# Designing a minibinder for a bacterial Ldh family oxidoreductase

How does one small protein cover greasy side chains, pair with exposed backbone and accommodate charges of both signs? This site on a bacterial Ldh family oxidoreductase presents all three, spread over helices, strands and loops.

The target sequence is: MNRPPEESTLIAARDLRAFAAAALTAAGLRPDHAEQLGELLTNGDLRGVRSHGVRQLGSYCPSLRDGQLNPNPELAVLKDTDNAVLVGGDGGLGYAPMMEATERAIPKARERGVAVAASCQHGHYGSAGHYVRRALQDGCCAFSVQGHTLRFGEPNPNPDQRPASATWGNPPICFGMPGADEPPFILDAACCILGGEDIEHADHLQQLIPAAFFKSMGYTAVSSIFGGAFAGTDSAAAAALAAKWPGGSHGGGLTVIMDLGLFANPDTVRKNNDIMVRGVRQTMKPVIGYEEATLPGTPEYRNEETRSRDGIPLGSEEVDILRNVAGEFKVDLPTALRV

The starting binder, 94 residues long, is: SDDDEPTPEERELLAELARDLQDGDFAALIQKLEDALGKPYSENTLRQMAEIIIQSLMSINISPEESSKLVKLLIEVLEKARAQFGPDAVKDLF

Predicted complex (target, then binder):
Amino acid sequence: MNRPPEESTLIAARDLRAFAAAALTAAGLRPDHAEQLGELLTNGDLRGVRSHGVRQLGSYCPSLRDGQLNPNPELAVLKDTDNAVLVGGDGGLGYAPMMEATERAIPKARERGVAVAASCQHGHYGSAGHYVRRALQDGCCAFSVQGHTLRFGEPNPNPDQRPASATWGNPPICFGMPGADEPPFILDAACCILGGEDIEHADHLQQLIPAAFFKSMGYTAVSSIFGGAFAGTDSAAAAALAAKWPGGSHGGGLTVIMDLGLFANPDTVRKNNDIMVRGVRQTMKPVIGYEEATLPGTPEYRNEETRSRDGIPLGSEEVDILRNVAGEFKVDLPTALRV
Amino acid sequence: SDDDEPTPEERELLAELARDLQDGDFAALIQKLEDALGKPYSENTLRQMAEIIIQSLMSINISPEESSKLVKLLIEVLEKARAQFGPDAVKDLF
């Protein structure tokens, strides 16, 4: 989804952002979080990350209205040490608490070399790239993972009747390193080959490709342990929130933030990253029909430049989602999206 | 080993699939796979198709609907490899 759909409707980023914030506010989300989330979702569409863009309004707005997620969370700083920050999300979406923790940890990393931001007691935090890119803006490199409290069924003494081990989700992961003159390196990915709705295929895939299945399960476990267990997602506080906010209680996140000058001069590190980005572009075989090979992060950077200037191309499915949200939540549809 | 070299047609198909993956155009990738899987392929080509599908499933850009279709296509590619080349074909994918 980094390229526009063949049939698309262009919308200015400013108008899309304003619509997203208005829709989230109409769904009950506190206005400052609605503005933040509207910006983060729109940034996804600017970069061509459509699955984590404004189409998410179709699920988030009903979830906020219907009591799955706390629409008016009060974030809490649960830990604040020289090298770490933990922010509780009070049963809301994970974007605000993970961003708050990230922003608080950046000056700690700049001062002390390394700091860790964590969040808990929230729902999904979207793309892991949101927090990594934020750190890259302030002289750091970073990686981030999302996790959640893992839930297991009752022990089953019959091993043949047990579910395959990849049944606990497909969480996001991101790694980022800034450049000087070239786009940053940003690998923003999903950890597992199976989403929740495809779990019925897990036994079959385990038999067909056990090594790839095991690697995929291992990456999911890394994300769930480091972004979940390590953030303390299984707690009495989370259990209490689950009674009120079923979709917003057991999520967690982790963002590790490192000062760019931790080992070498920051300017040298940025130029070394440029060598990698430029080296791939200039010496590697591009895909047929393309002029250049690229590292992760370059297509998103170029999309953001073009789409900030020319508008964001939305496919018919995204437009239909936004029209349905506008009608359901009684928000004005931007002129560009009107039939 | 030299007999496993892809044909020009197989090379072109793999390149088109890799481009769709790089672009995040999973609808196009799915359609090309659906159109292609009625024909026989070398084990190396089926391995590369499976690798492209696996990478697509790990893409942050894929939708749930596209993911479900690609899981089914992955199973079809793997079963095709087993039918043509035996029960252990492509089993060592990473």
């Amino acid at each position: 989804m980094n390229r526009p759909p063949e049939e698309s409707t262009l919308i200015a980023a400013r108008d899309l952002r304003a619509f997203a914030a208005a829709a989230l506010t109409a769904a009950g989300l506190r206005p400052d979080h609605a503005e933040q989330l509207g910006e983060l979702l729109t940034n996804g569409d600017l970069r061509g990350v459509r699955s984590h863009g404004v189409r998410q309004l179709g699920s988030y707005c009903p979830s906020l209205r219907d009591g799955q997620l706390n629409p008016n969370p009060e974030l809490a700083v649960l830990k604040d040490t020289d090298n770490a920050v933990l922010v509780g999300g009070d049963g809301g979406l994970g974007y605000a608490p993970m961003m708050e923790a990230t922003e608080r940890a950046i000056p700690k990393a700049r001062e002390r070399g390394v700091a860790v931001a964590a969040s808990c007691q929230h729902g999904h935090y979207g793309s892991a790239g949101h927090y990594v890119r934020r750190a890259l803006q302030d002289g750091c490199c970073a990686f981030s993972v999302q996790g959640h409290t893992l839930r297991f069924g009752e022990p089953n003494p019959n091993p043949d009747q047990r579910p395959a081990s990849a049944t606990w989700g497909n969480p996001p992961i991101c790694f980022g390193m800034p450049g000087a003159d070239e786009p940053p390196f940003i690998l923003d990915a999903a950890c597992c080959i199976l989403g929740g709705e495809d779990i019925e295929h897990a036994d079959h895939l385990q038999q067909l490709i056990p090594a790839a299945f095991f690697k995929s399960m291992g990456y999911t476990a890394v994300s769930s342990i480091f972004g979940g267990a390590f953030a303390g997602t299984d707690s009495a506080a989370a259990a209490a929130l689950a009674a009120k906010w079923p979709g917003g209680s057991h999520g967690g996140g982790l963002t590790v933030i490192m000062d760019l000058g931790l080992f070498a001069n920051p300017d040298t590190v940025r130029k070394n990253n440029d060598i990698m980005v430029r080296g791939v572009r200039q010496t590697m075989k591009p895909v047929i029909g393309y002029e250049e090979a690229t590292l992760p992060g370059t297509p998103e950077y170029r999309n953001e430049e073009t789409r900030s200037r020319d508008g964001i191309p939305l496919g018919s499915e995204e437009v239909d989602i936004l029209r349905n949200v506008a009608g359901e939540f009684k928000v004005d549809l931007p002129t560009a999206l009107r039939v | 080993s030299d007999d496993d070299e892809p044909t020009p047609e197989e090379r072109e198909l793999l390149a088109e699939l890799a481009r769709d993956l790089q672009d995040g155009d999973f609808a196009a990738l799915i359609q090309k796979l659906e159109d292609a899987l009625g024909k026989p392929y070398s084990e190396n080509t089926l391995r590369q198709m499976a690798e492209i599908i696996i990478q697509s499933l790990m893409s942050i850009n894929i939708s749930p609907e596209e993911s479900s279709k690609l899981v089914k296509l992955l199973i079809e590619v793997l079963e095709k490899a087993r039918a043509q080349f035996g029960p252990d074909a492509v089993k060592d994918l990473f």

All structures and outcomes here come from computation, and none has been measured at the bench.

At the start, the binder's helix 4 lies along target Leu194, His201, Leu205, Leu208 and Ile209. The loop after helix 3 sets Ile60 against target Val49 and His52, while helix 1 meets the target's N terminus. Each design is compared with its parent, the best design so far.

## The tail and the loop after helix 3

What happens with Lys91Leu/Leu93Ile, in the binder's tail? Predicted affinity decreases, and the parent stays. Position 91 still rests on target Pro210 and position 93 on Ile209, but the backbone hydrogen bond from 93 to target Ala212 disappears. That loss may be the cost, though this pair cannot tell us which mutation causes it.

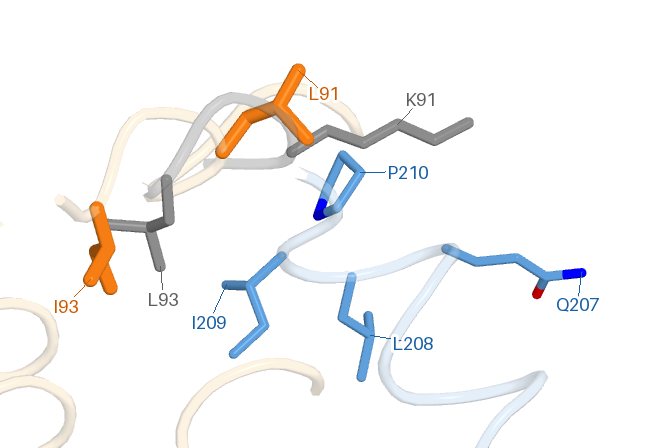
Lys91Leu/Leu93Ile beside target Ile209 and Pro210, with old side chains gray, new ones orange and target residues blue. Only one of the repeated predictions is pictured each time, with dashes for its possible hydrogen bonds; a bond that most other predictions lack is treated as absent in the text.

How does Ile60Met fare in the loop after helix 3? Predicted affinity is about the same, so isoleucine remains. Methionine keeps the backbone hydrogen bond to target Ser51 and the packing on His52 and Ala189. It gains Ala190 but gives up Val49, Asp188 and the hydrogen bond to His52. The pocket seems to tolerate either hydrophobic shape.

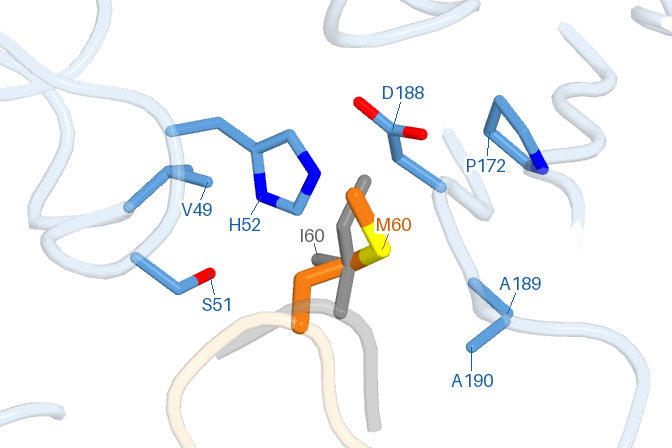
Ile60Met among target Val49, Ser51, His52, Asp188, Ala189 and Ala190.

And Ser63Leu, farther along that loop? Predicted affinity increases, making this design the parent. Serine has no lasting partner, whereas leucine lies against target Ser51 and Arg55. Arginine has a hydrocarbon stem beneath its charged tip, so a nonpolar neighbor plausibly buries useful surface here. Elsewhere, binder Gln22 picks up target Val287.

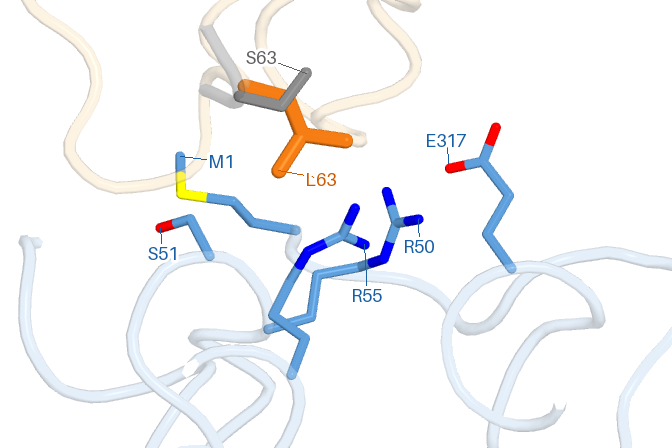
Ser63Leu near target Ser51, Arg55 and Glu317.

## Helix 4 and the start of the loop

What follows from Ser59Leu/Leu78Asn, one mutation in the loop and one in helix 4? Predicted affinity decreases sharply, and both are dropped. In the parent, Ser59 just grazes target Ala190, while Leu78 sits against Leu208 and Ile209. The mutant cannot be placed reliably on the target, so its contacts are unknown. A polar amide may suit that greasy patch poorly, or leucine may crowd the loop.

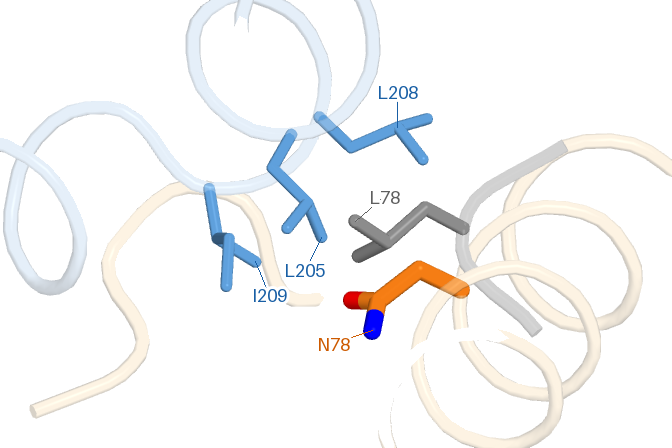
Leu78Asn with target Leu205, Leu208 and Ile209.

What about Ser59Glu/Leu78Phe at the same positions? Again there is a large decrease in predicted affinity, and the parent stands. No trustworthy bound arrangement emerges here either. Phenylalanine is hydrophobic, so polarity at 78 cannot explain both results. The target may need leucine's shape there, a small residue at 59, or both; neither design separates these possibilities.

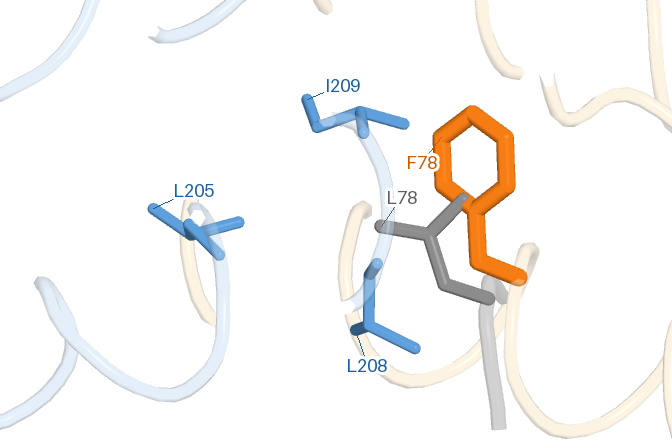
Leu78Phe with target Leu205, Leu208 and Ile209.

## Helix 1 and the edges of the interface

Where does Asp23Met/Asn61Ala, in helix 1 and the loop, take us? Predicted affinity hardly moves, and the pair is not kept. Methionine loses Asp23's backbone hydrogen bonds to target Asn2 and Arg3, its salt bridge to Arg3 and its hydrogen bond to Tyr290. Alanine loses Asn61's hydrogen bonds to target Asn2 and Arg50, and binder Gln22 leaves Val287. A new salt bridge from binder Glu65 to target Arg55 may compensate. Exposed polar bonds can also be worth little, because water offers similar partners.

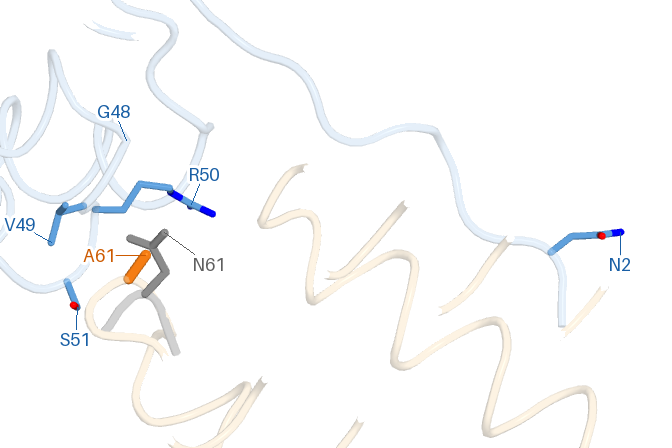
Asn61Ala beside target Asn2, Gly48, Val49, Arg50 and Ser51.

What do you expect of Gln22Tyr/Gly24Asp/Phe94Trp, which alters the end of helix 1, the next loop and the tail? The design leaves predicted affinity essentially unchanged and is set aside. Tyr22 retains glutamine's packing on target Met1, Val287 and Tyr290 and adds hydrogen bonds to Met1 and Thr294. Asp24 reaches target Asn2 and Arg50, where glycine has no steady contact. Trp94 keeps target Lys215 and trades Ala211 for Ala212, Ser216 and Tyr219. The contacts do not explain why these additions bring no gain.

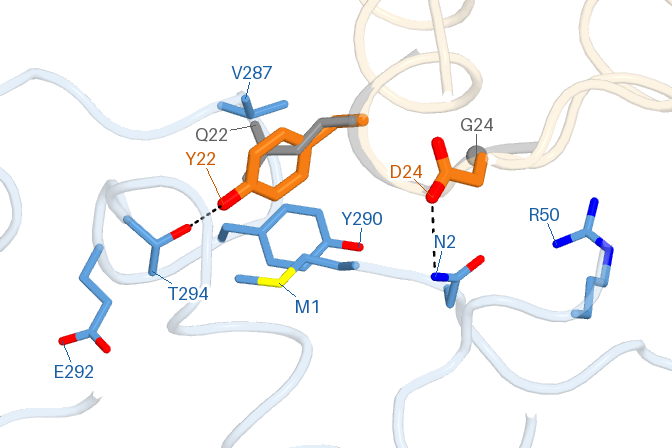
Gln22Tyr/Gly24Asp near target Met1, Asn2, Arg50, Val287, Tyr290 and Thr294.

How about Ala18Glu/Ser67Arg/Arg82Gln, across helices 1 and 4? Here predicted affinity increases, and all three pass into the parent. Ser67 only brushes target Asn170 and Asp198, but arginine lies against Gly195 and forms a salt bridge with Glu197. Glu18 makes fuller contact with target Val287, Gln82 loosens its hold on Leu208, and binder Asp23 stops packing against Tyr290. A positive charge beside an acidic loop is an attractive explanation, although the credit belongs to the trio.

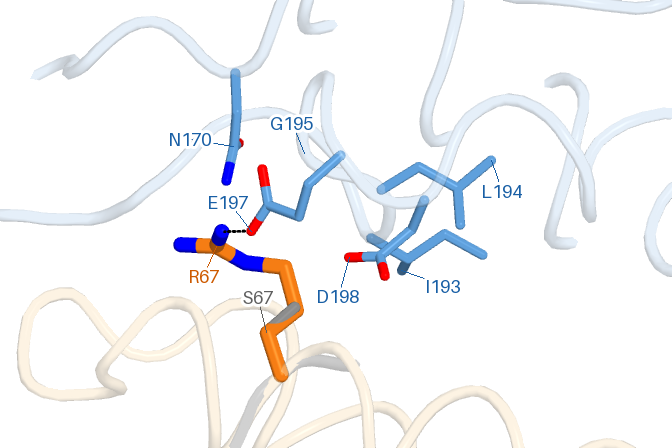
Ser67Arg beside target Asn170, Gly195, Glu197 and Asp198.

What does Gln22Glu do in helix 1? Predicted affinity holds steady, so glutamine stays. Glutamate preserves the backbone hydrogen bond to target Met1 and the packing on Val287 and Tyr290, none of which requires a side-chain amide. Added packing on Met1 and a hydrogen bond from binder Arg19 to the backbone of target Ile288 make no evident difference.

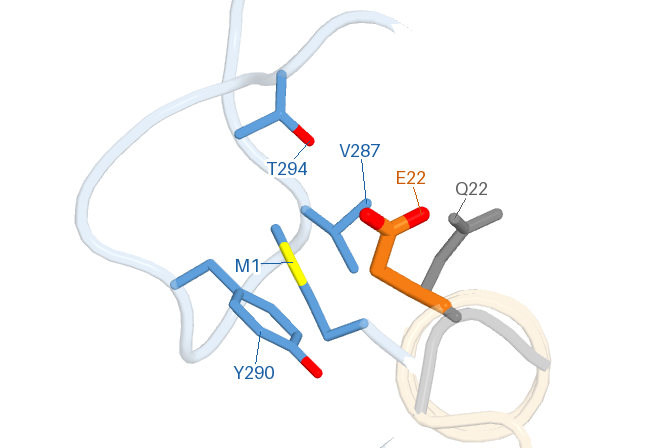
Gln22Glu among target Met1, Val287, Tyr290 and Thr294.

## The junction of helices 3 and 4

What if Arg67Asp reverses the charge early in helix 4? The result is a decrease in predicted affinity, and arginine is retained. The salt bridge to target Glu197 and the contact with Gly195 vanish, and aspartate sits near the similarly charged Asp198. Lost attraction and added repulsion probably outweigh a new contact between binder Arg19 and target Tyr290.

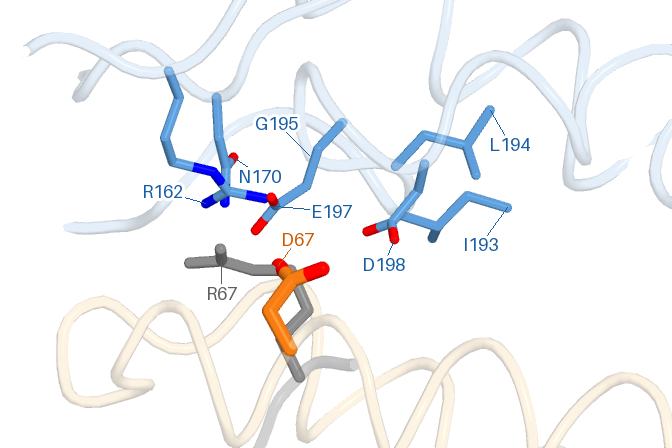
Arg67Asp near target Gly195, Glu197 and Asp198.

How does helix 3 take Met58Arg? With predicted affinity about level, the parent keeps methionine. Both residues lean on target Ile193 and pair with the backbone of Ala190, so arginine's long stem apparently stands in for methionine. Its extra hydrogen bond to target Ser216, and binder Glu79's new packing on His204, yield no clear benefit.

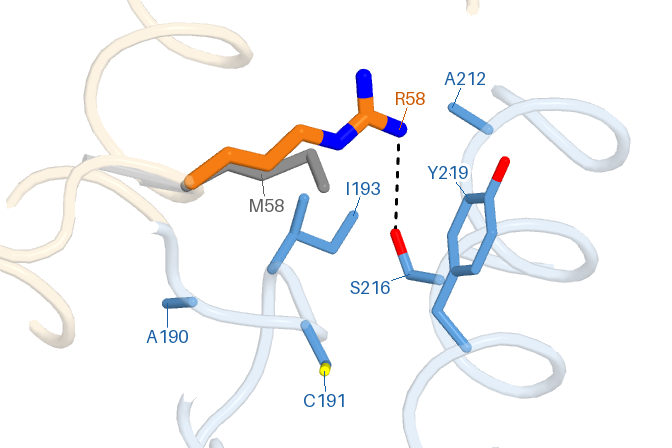
Met58Arg with target Ala190, Ile193 and Ser216.

And Asn61Ser, in the loop? There is no appreciable change in predicted affinity, and the mutation is left behind. Serine maintains the hydrogen bond to target Asn2 and touches Val49. Binder Asp23, Ile60 and Phe94 gain backbone hydrogen bonds to target Asn2, His52 and Lys215, respectively. Together with the earlier alanine, this suggests that position 61 accepts various small residues.

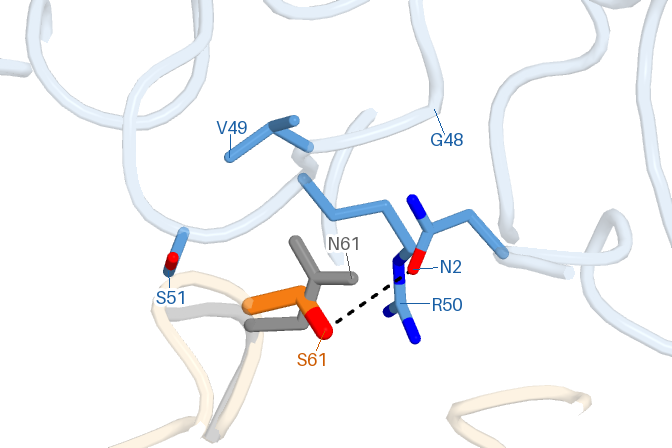
Asn61Ser beside target Asn2, Val49 and Arg50.

What comes of Leu63Asp, two residues along? Predicted affinity decreases, so leucine keeps its place. You might expect aspartate to pair with target Arg55, but the model puts it near Glu317, another acid, and the packing on Ser51 and Arg55 is gone. Serine, leucine and aspartate together suggest that this spot rewards nonpolar contact.

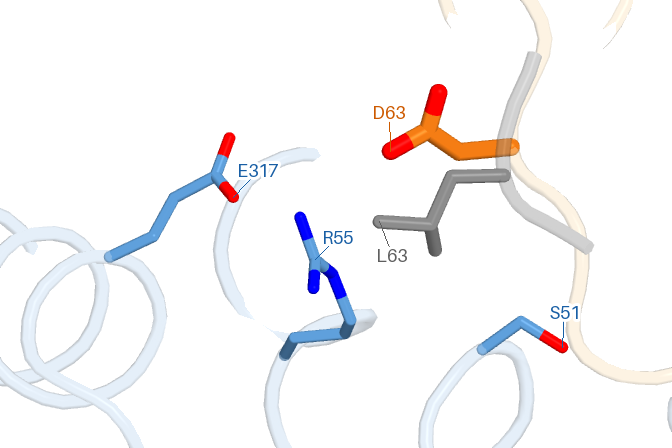
Leu63Asp among target Ser51, Arg55 and Glu317.

## The first helices and the tail

What is the effect of Gln22Tyr/Leu29Ala, in helices 1 and 2? The pair increases predicted affinity and is carried forward. Tyrosine keeps glutamine's contacts, adds packing on target Met1 and Pro299, and hydrogen-bonds to Thr294. Binder Arg19 settles against target Val287 and Ile288, and Asp23 gains a backbone bond to Asn2. Position 29 has no steady target contact before or after. Since Tyr22 brings no gain in its earlier combination, its company may matter: Ala29 could help helix 1 settle, or the earlier partners could mask a benefit.

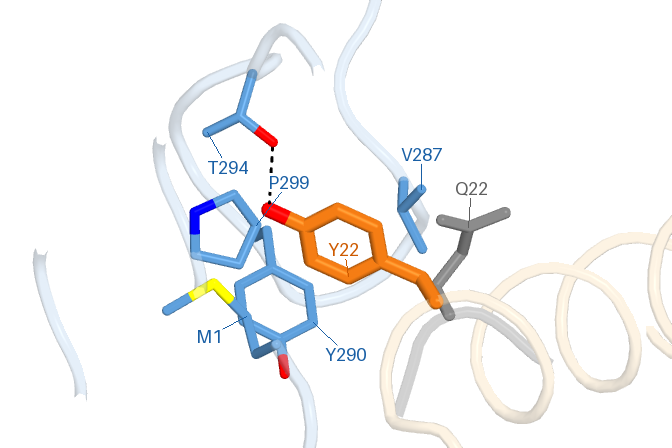
Gln22Tyr among target Met1, Val287, Tyr290, Thr294 and Pro299.

What does Leu93Ile do alone in the tail? Predicted affinity stays much as it is, and leucine remains. Isoleucine holds both the contact with target Ile209 and the backbone bond to Ala212, while binder Asn61 gains a hydrogen bond to target Asn2. The earlier decrease may therefore stem from Lys91Leu or from the combination, although the parents differ.

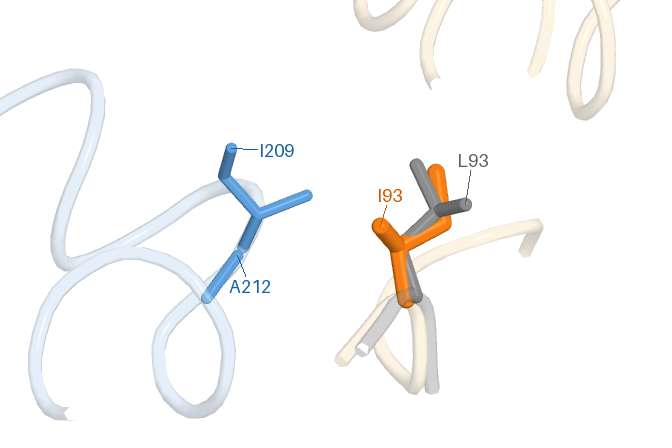
Leu93Ile beside target Ile209 and Ala212.

## The whole interface

The best design carries Ala18Glu/Gln22Tyr/Leu29Ala/Ser63Leu/Ser67Arg/Arg82Gln. Its predicted affinity is far above that of the start, and its interface is modelled with confidence.

Its sequence is: SDDDEPTPEERELLAELERDLYDGDFAAAIQKLEDALGKPYSENTLRQMAEIIIQSLMSINILPEERSKLVKLLIEVLEKAQAQFGPDAVKDLF

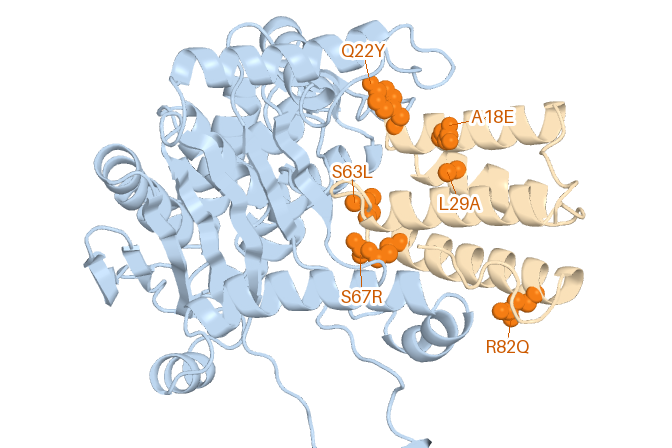
The final complex, with the target pale blue, the binder pale orange and side chains that differ from the start shown as orange spheres.

So what does this target want? The predictions favor a hydrophobic face on helix 4, with binder Val71, Leu74, Ile75 and Leu78 covering target Leu194, His201, Leu205, Leu208 and Ile209. They retain backbone pairing from binder position 58 to target Ala190 and from 93 to Ala212, along with a hydrophobic residue at 60. Around this core they favor leucine at 63 against target Ser51 and Arg55, arginine at 67 beside target Glu197, and, together with Ala29, tyrosine at 22 against target Val287 and Tyr290.

Binder positions 58 and 61 appear tolerant of the substitutions tried. The predictions argue against aspartate at 63 or 67, where target acids lie close, against changes that undo the tail's backbone bond, and most strongly against replacing Ser59 and Leu78 together.